The target is the class II flagellar assembly regulator from Rhizobiaceae.

Target sequence: MQGSVMQETGSAPERTGMDIVNELIVALVTASNDVETLERQDARRLIEAAIRQIGDLQAQQGVGDDGAATALERVASDLERLTPDALQRELRHGADILRRLQPTIDPEPVLPAHQPDGGDGGNY

Starting minibinder: SYYMLYLAVMMDMAYDEGISDEEFYEAYKEYVRENGISDEENKRILKSPEKMEMYERVKERVRRKRAA

Computed backbone of the complex, before any changes:
Amino acid sequence: MQGSVMQETGSAPERTGMDIVNELIVALVTASNDVETLERQDARRLIEAAIRQIGDLQAQQGVGDDGAATALERVASDLERLTPDALQRELRHGADILRRLQPTIDPEPVLPAHQPDGGDGGNY
Amino acid sequence: SYYMLYLAVMMDMAYDEGISDEEFYEAYKEYVRENGISDEENKRILKSPEKMEMYERVKERVRRKRAA
Repeated sequence: MQGSVMQETGSAPERTGMDIVNELIVALVTASNDVETLERQDARRLIEAAIRQIGDLQAQQGVGDDGAATALERVASDLERLTPDALQRELRHGADILRRLQPTIDPEPVLPAHQPDGGDGGNY
Repeated sequence: SYYMLYLAVMMDMAYDEGISDEEFYEAYKEYVRENGISDEENKRILKSPEKMEMYERVKERVRRKRAA
């Protein structure tokens, strides 16, 4: 799903909005790879940011909420009760929703980094 | 590294104070550029408690831009 690379010539607000969504996707994936060390207040803020960006993208595209943002709202409300595995899934879910809603001008973030190697060169 | 995570956290904190994501992100980029903060130094700051001072300075920049 590769669009033209010339999309960077758009207006500043449009480019800024795409940069923010890209940064948030990376943040969500990064956080999901380290849920055991992630402070829950930071995870909550990431989920709240994702909900906000999902809503903005849906409004821009004229689509309604298909339940995904509502599910994430429940996650933010009950975040302290989630197991690390559930938190990991929800952070990745938020990233996937954002990726699905993005315009088709950016390459997808690389996801293999969420699987750390068991050796000593990994994410520890 | 975690530095992108902490930028996203700061943007959400600013949003709670009534600053849009776009306002904060643009002010953040301007602050980093105008203060000559290298990529390496930026990553270090964002992973440390010093990011809170950066956060306050970026918020101050948003307020100055609004007043202009």

Every structure and binding effect here is computed, not measured.

Problem: Binder Asp16 forms a salt bridge with target Arg45. True or false: D16Q weakens predicted binding.

Solution: True, it becomes far weaker, with no reliable pose. Glutamine lacks the charge that probably secures Arg45. The start remains the running best.

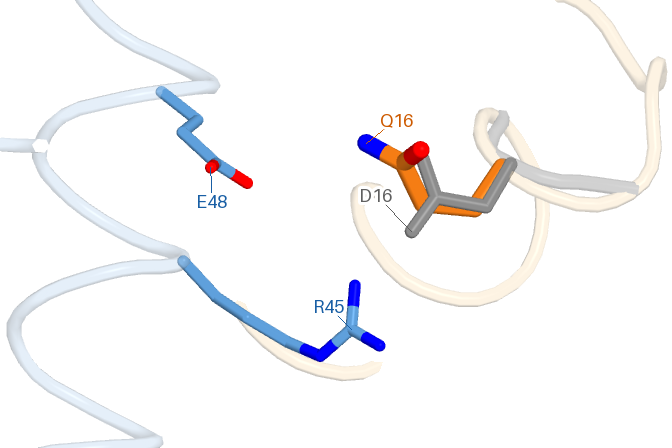
D16Q, overlaid on the earlier pose near target Arg45 and Glu48, with the old side chain gray, the new orange and target residues blue. The close-ups each come from a single predicted structure, whose polar contacts are dashed; only those that persist from model to model count as bonds in the text.

Problem: Binder Glu26 rests against target Thr16 and hydrogen-bonds to it. Does E26D weaken the modelled interaction?

Solution: No, it is essentially unaffected, and the edit is not kept. The shorter acid retains the hydrogen bond, which may be enough, although binder Tyr2 loses its bond to target Asp34.

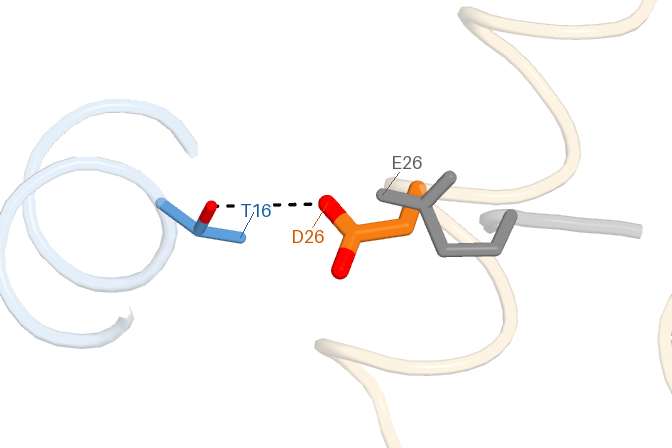
E26D beside target Thr16.

Problem: Binder Val9, in the first helix, lies against target Asp42. Tell me whether V9I affects predicted binding.

Solution: It seems to: binding improves, and this variant becomes the running best. Isoleucine also reaches target Leu46, so its extra carbon probably adds hydrophobic packing.

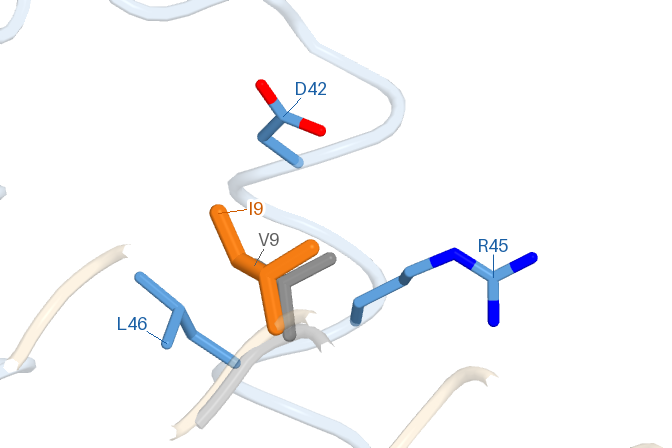
V9I with target Asp42, Arg45 and Leu46.

Problem: Binder Asp21 pairs with target Arg52 and hydrogen-bonds to Gln53. Consider D21R. Does it raise, lower or preserve predicted binding?

Solution: It lowers it sharply. Arginine keeps the bond to target Gln53 and pairs with Asp56, while binder Asp16 picks up Arg52. A positive charge so near Arg52 may outweigh these gains.

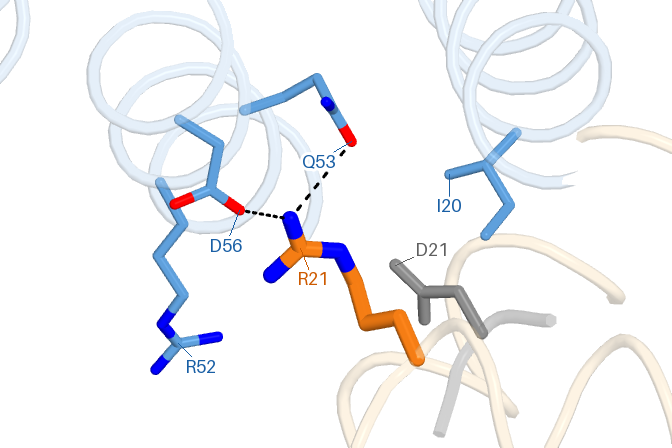
D21R among target Ile20, Arg52, Gln53 and Asp56.

Problem: Binder Tyr2 touches target Thr30 and Asp34, binder Asp16 pairs with target Arg45, and binder Tyr25 covers target Asp19, Ile20 and Glu23. Do Y2H, D16F and Y25H together make a better binder?

Solution: No, a far worse one is predicted, with no dependable pose. Removing the acid at 16 may contribute, as with D16Q, but the edits cannot be separated.

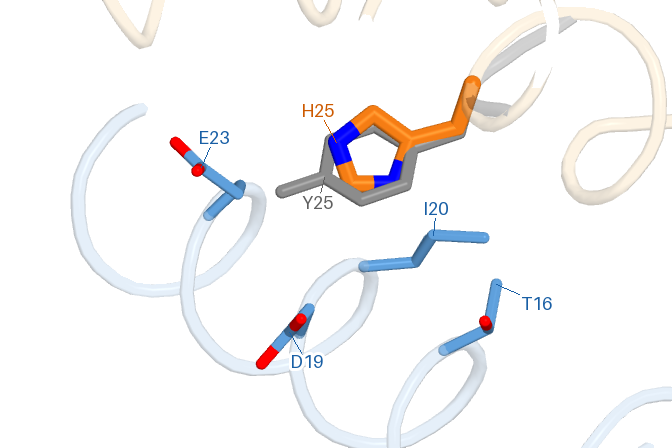
Y25H, overlaid on the earlier pose near target Asp19, Ile20 and Glu23.

Problem: Binder Ile9 contacts target Asp42 and Leu46, binder Asp12 bridges to target Arg45 and Arg52, and binder Tyr25 lies over target Asp19, Ile20 and Glu23. True or false: combining I9Y, D12F and Y25L weakens predicted binding.

Solution: True, greatly, and no convincing pose emerges. Crowding at 9 and lost charge at 12 are plausible causes, though neither is isolated.

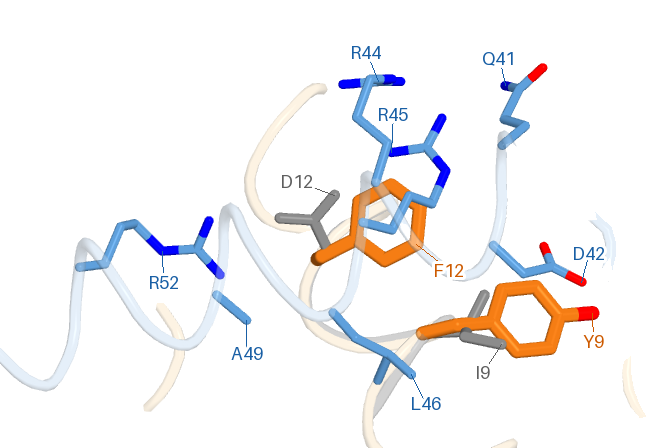
D12F and I9Y, overlaid on the earlier pose near target Asp42, Arg45, Leu46 and Arg52.

Problem: Binder Ser1 only grazes target Val26 and Thr30. Does S1T weaken the modelled interaction?

Solution: Yes, considerably. Threonine grazes the same residues, and the contacts do not explain the drop.

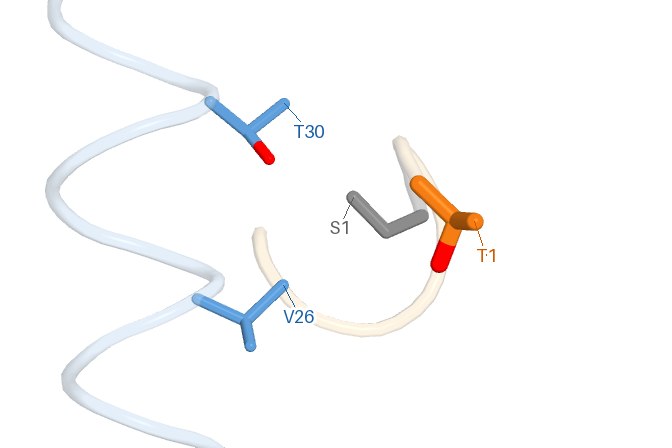
S1T beside target Val26 and Thr30.

Problem: Binder Ile9 nestles against target Asp42 and Leu46. Tell me whether I9E affects predicted binding.

Solution: It seems to: binding weakens greatly. Glutamate rests on target Arg45 instead, which binder Asp12 and Met13 stop packing against. An acid probably fits poorly between acidic Asp42 and hydrophobic Leu46.

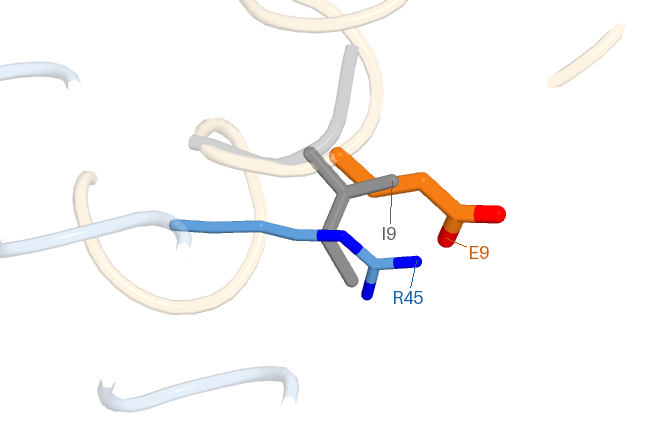
I9E near target Arg45, with the old binder overlaid on the new pose.

Problem: Binder Glu22 touches target Thr16 and Ile20 and sits near the like-charged Asp56. Binder Tyr25 covers target Asp19, Ile20 and Glu23, while binder Lys65 makes no lasting contact. Consider E22R, Y25E and K65R together. Do they raise, lower or preserve predicted binding?

Solution: They raise it, giving a new running best. Binder Glu25 pairs with target Arg15, though it sits near acidic Glu23. Binder Arg22 brushes target Arg15, and binder Arg65 stays clear. The pose shifts: binder Asp21 releases target Arg52 and Gln53, while binder Leu5 gains target Ala27, Thr30 and Ala31. That added packing may explain the gain, but no single edit can be credited.

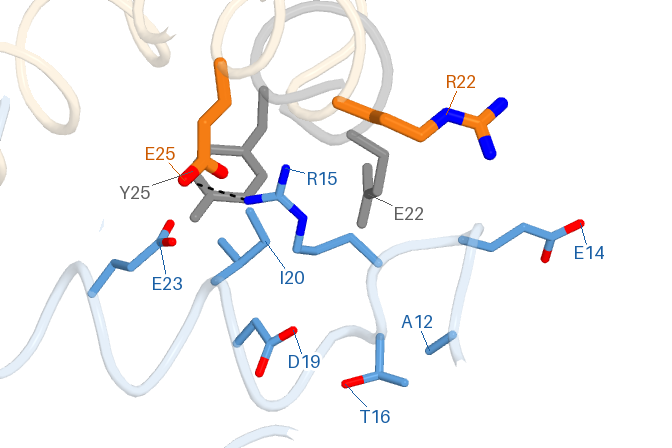
Y25E and E22R near target Arg15, Thr16, Asp19, Ile20 and Glu23.

Problem: Binder Asp12 bridges to target Arg45 and Arg52, close to acidic Glu48. Does D12E make a better binder?

Solution: Yes, it is predicted to, and this variant becomes the running best. Glutamate gives up target Arg45 and remains near Glu48, but keeps Arg52 and packs against Ala49. Binder Asp21 also regains Arg52. The longer acid probably fits this stretch of helix better.

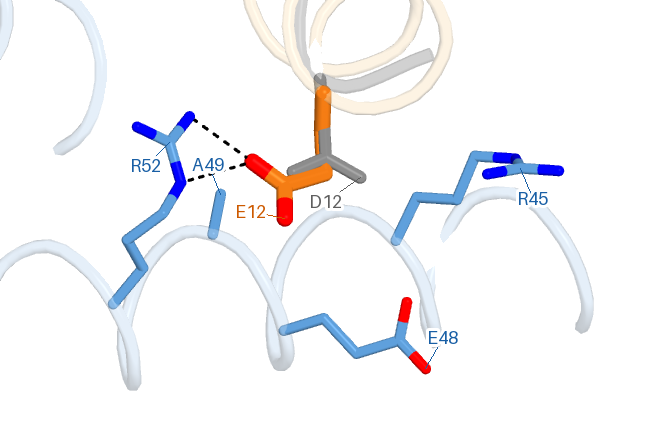
D12E among target Arg45, Glu48, Ala49 and Arg52.

Problem: Binder Met13 leans on target Arg45. True or false: M13Y weakens predicted binding.

Solution: True, it becomes weaker. Tyrosine keeps that contact and hydrogen-bonds to target Asp42, but binder Ile9 loses target Arg45 and binder Tyr15 loses target Arg52. The rigid ring may disturb nearby packing.

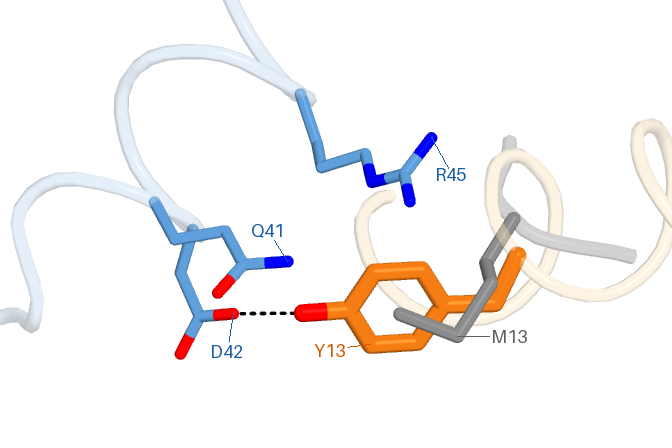
M13Y with target Gln41, Asp42 and Arg45.

Problem: Binder Asp21 touches target Ile20 and pairs with Arg52. Does D21V weaken the modelled interaction?

Solution: Yes, severely, leaving no reliable pose. Both this and D21R remove an acid near target Arg52, suggesting that negative charge matters here.

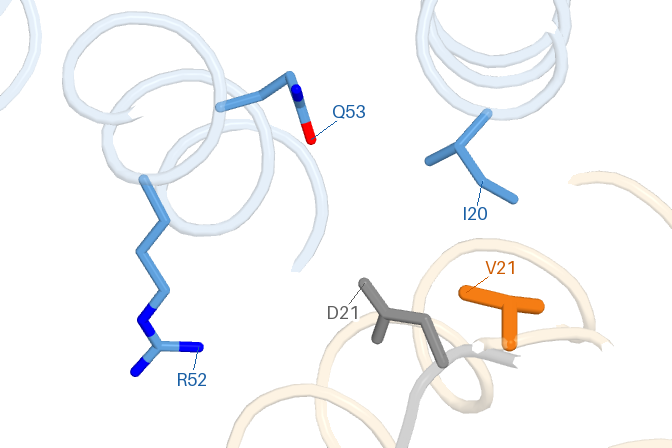
D21V near target Ile20, Arg52 and Gln53.

Problem: Binder Leu5 sits among target Ala27, Thr30, Ala31 and Leu46. Tell me whether L5E affects predicted binding.

Solution: It seems to: binding weakens drastically, and the pose becomes uncertain. Burying a charge in this largely nonpolar patch would likely be costly.

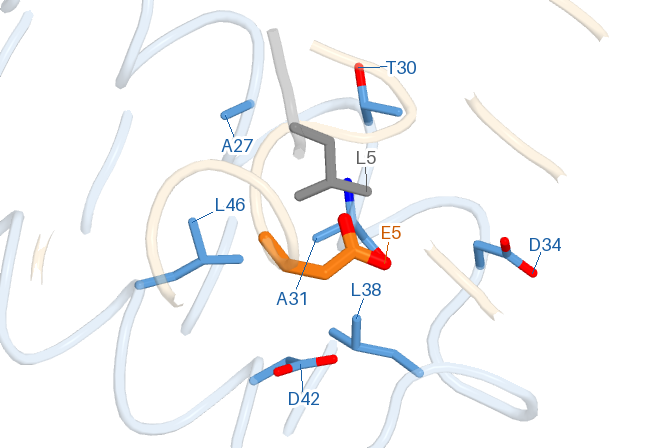
L5E, overlaid on the earlier pose near target Ala27, Thr30, Ala31 and Leu46.

Problem: Binder Ser1 hydrogen-bonds through backbone to target Thr30, binder Met4 lies on target Glu23 and Val26, and binder Leu7 skims target Glu23. Consider S1G, M4R and L7F together. Do they raise, lower or preserve predicted binding?

Solution: They lower it steeply, with no trustworthy pose. Replacing methionine with a charged residue beside target Val26 could hurt, but any of these edits might be responsible.

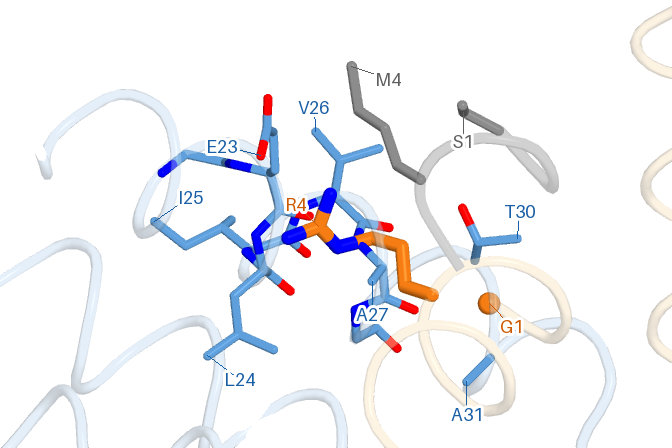
M4R and S1G, overlaid on the earlier pose near target Glu23, Val26 and Thr30.

Problem: Binder Leu7 skims target Glu23, binder Ala8 lightly touches target Leu24, Ala27 and Leu46, and binder Ile9 contacts target Asp42, Arg45 and Leu46. Do L7R, A8V and I9V together make a better binder?

Solution: No, the prediction is far worse. Binder Arg7 pairs with target Glu23, binder Val8 packs more closely, and binder Val9 keeps isoleucine's partners. However, binder Tyr2 and Leu5 stop packing on target Thr30, and binder Asp16 loses target Arg45. Extra bulk at 8 might lift the helix, though the variant also undoes V9I.

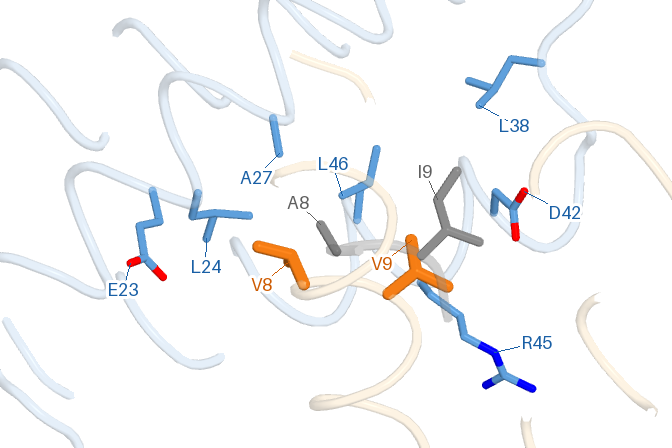
I9V and A8V near target Leu24, Ala27, Asp42, Arg45 and Leu46.

Problem: Binder Ile9 fits against target Asp42, Arg45 and Leu46. True or false: I9Q weakens predicted binding.

Solution: True, it becomes much weaker. Glutamine keeps only target Arg45, and the pose shifts, with binder Leu5 leaving target Ala27. Since both a neutral and a charged polar residue fare badly, the site probably needs a hydrophobic one.

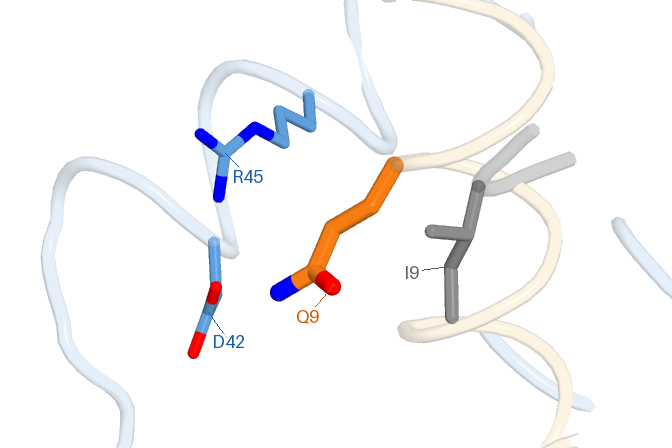
I9Q near target Asp42 and Arg45, with the old binder overlaid on the new pose.

Problem: Binder Tyr2 rests on target Thr30 and hydrogen-bonds to Asp34. Does Y2L weaken the modelled interaction?

Solution: Yes, markedly. Leucine scarcely reaches either, and the salt bridges from binder Asp16 to target Arg45 and binder Lys47 to target Asp34 disappear. Tyrosine's ring and hydroxyl probably help seat this end of the helix.

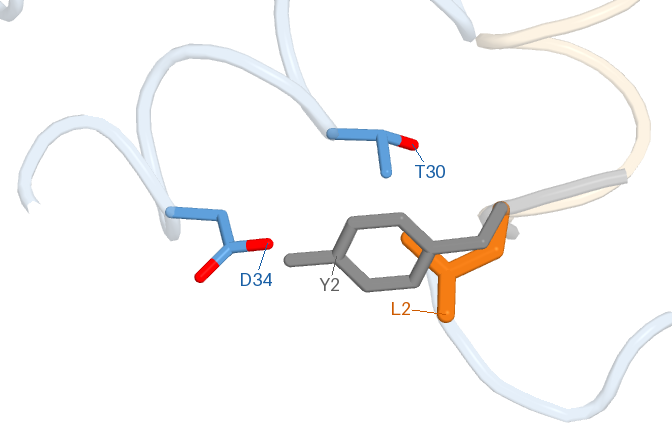
Y2L beside target Thr30 and Asp34.

Problem: Binder Leu7 makes only glancing contact with target Glu23. Tell me whether L7V affects predicted binding.

Solution: It seems to: binding weakens greatly. Valine has no steady target contact, and binder Asp16 loses target Arg45. Valine's poorer helix-forming tendency may matter, but the contacts alone hardly explain so large a drop.

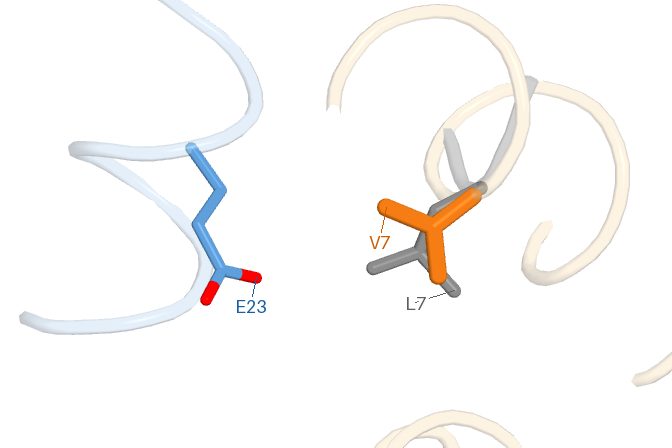
L7V near target Glu23.

The overall best carries V9I, D12E, E22R, Y25E and K65R. It is predicted to bind far better than the start, with a confidently modelled interface.

Final sequence: SYYMLYLAIMMEMAYDEGISDREFEEAYKEYVRENGISDEENKRILKSPEKMEMYERVKERVRRRRAA

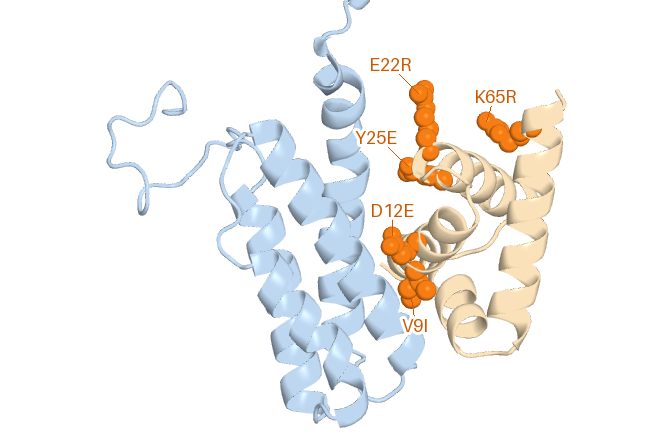
The final complex, with the target pale blue, the binder pale orange and side chains that differ from the start as orange spheres.

The predictions favor a first helix that lays hydrophobic side chains on the target: leucine at 5 against target Ala27, Thr30, Ala31 and Leu46, and isoleucine at 9 against target Asp42, Arg45 and Leu46. Tyrosine at 2 adds a hydrogen bond to target Asp34, and methionine suits 13 better than tyrosine.

They also favor acids facing the target's arginines: glutamate at 12 and aspartate at 21 for Arg52, and aspartate at 16 for Arg45. Binder Arg22, Glu25 and Arg65 are supported only as a set.

The models argue against charge at 5, polar residues at 9 and removing the acids at 16 or 21. They also discourage casual changes at 1 and 7, where even conservative edits to lightly touching residues are predicted to be costly.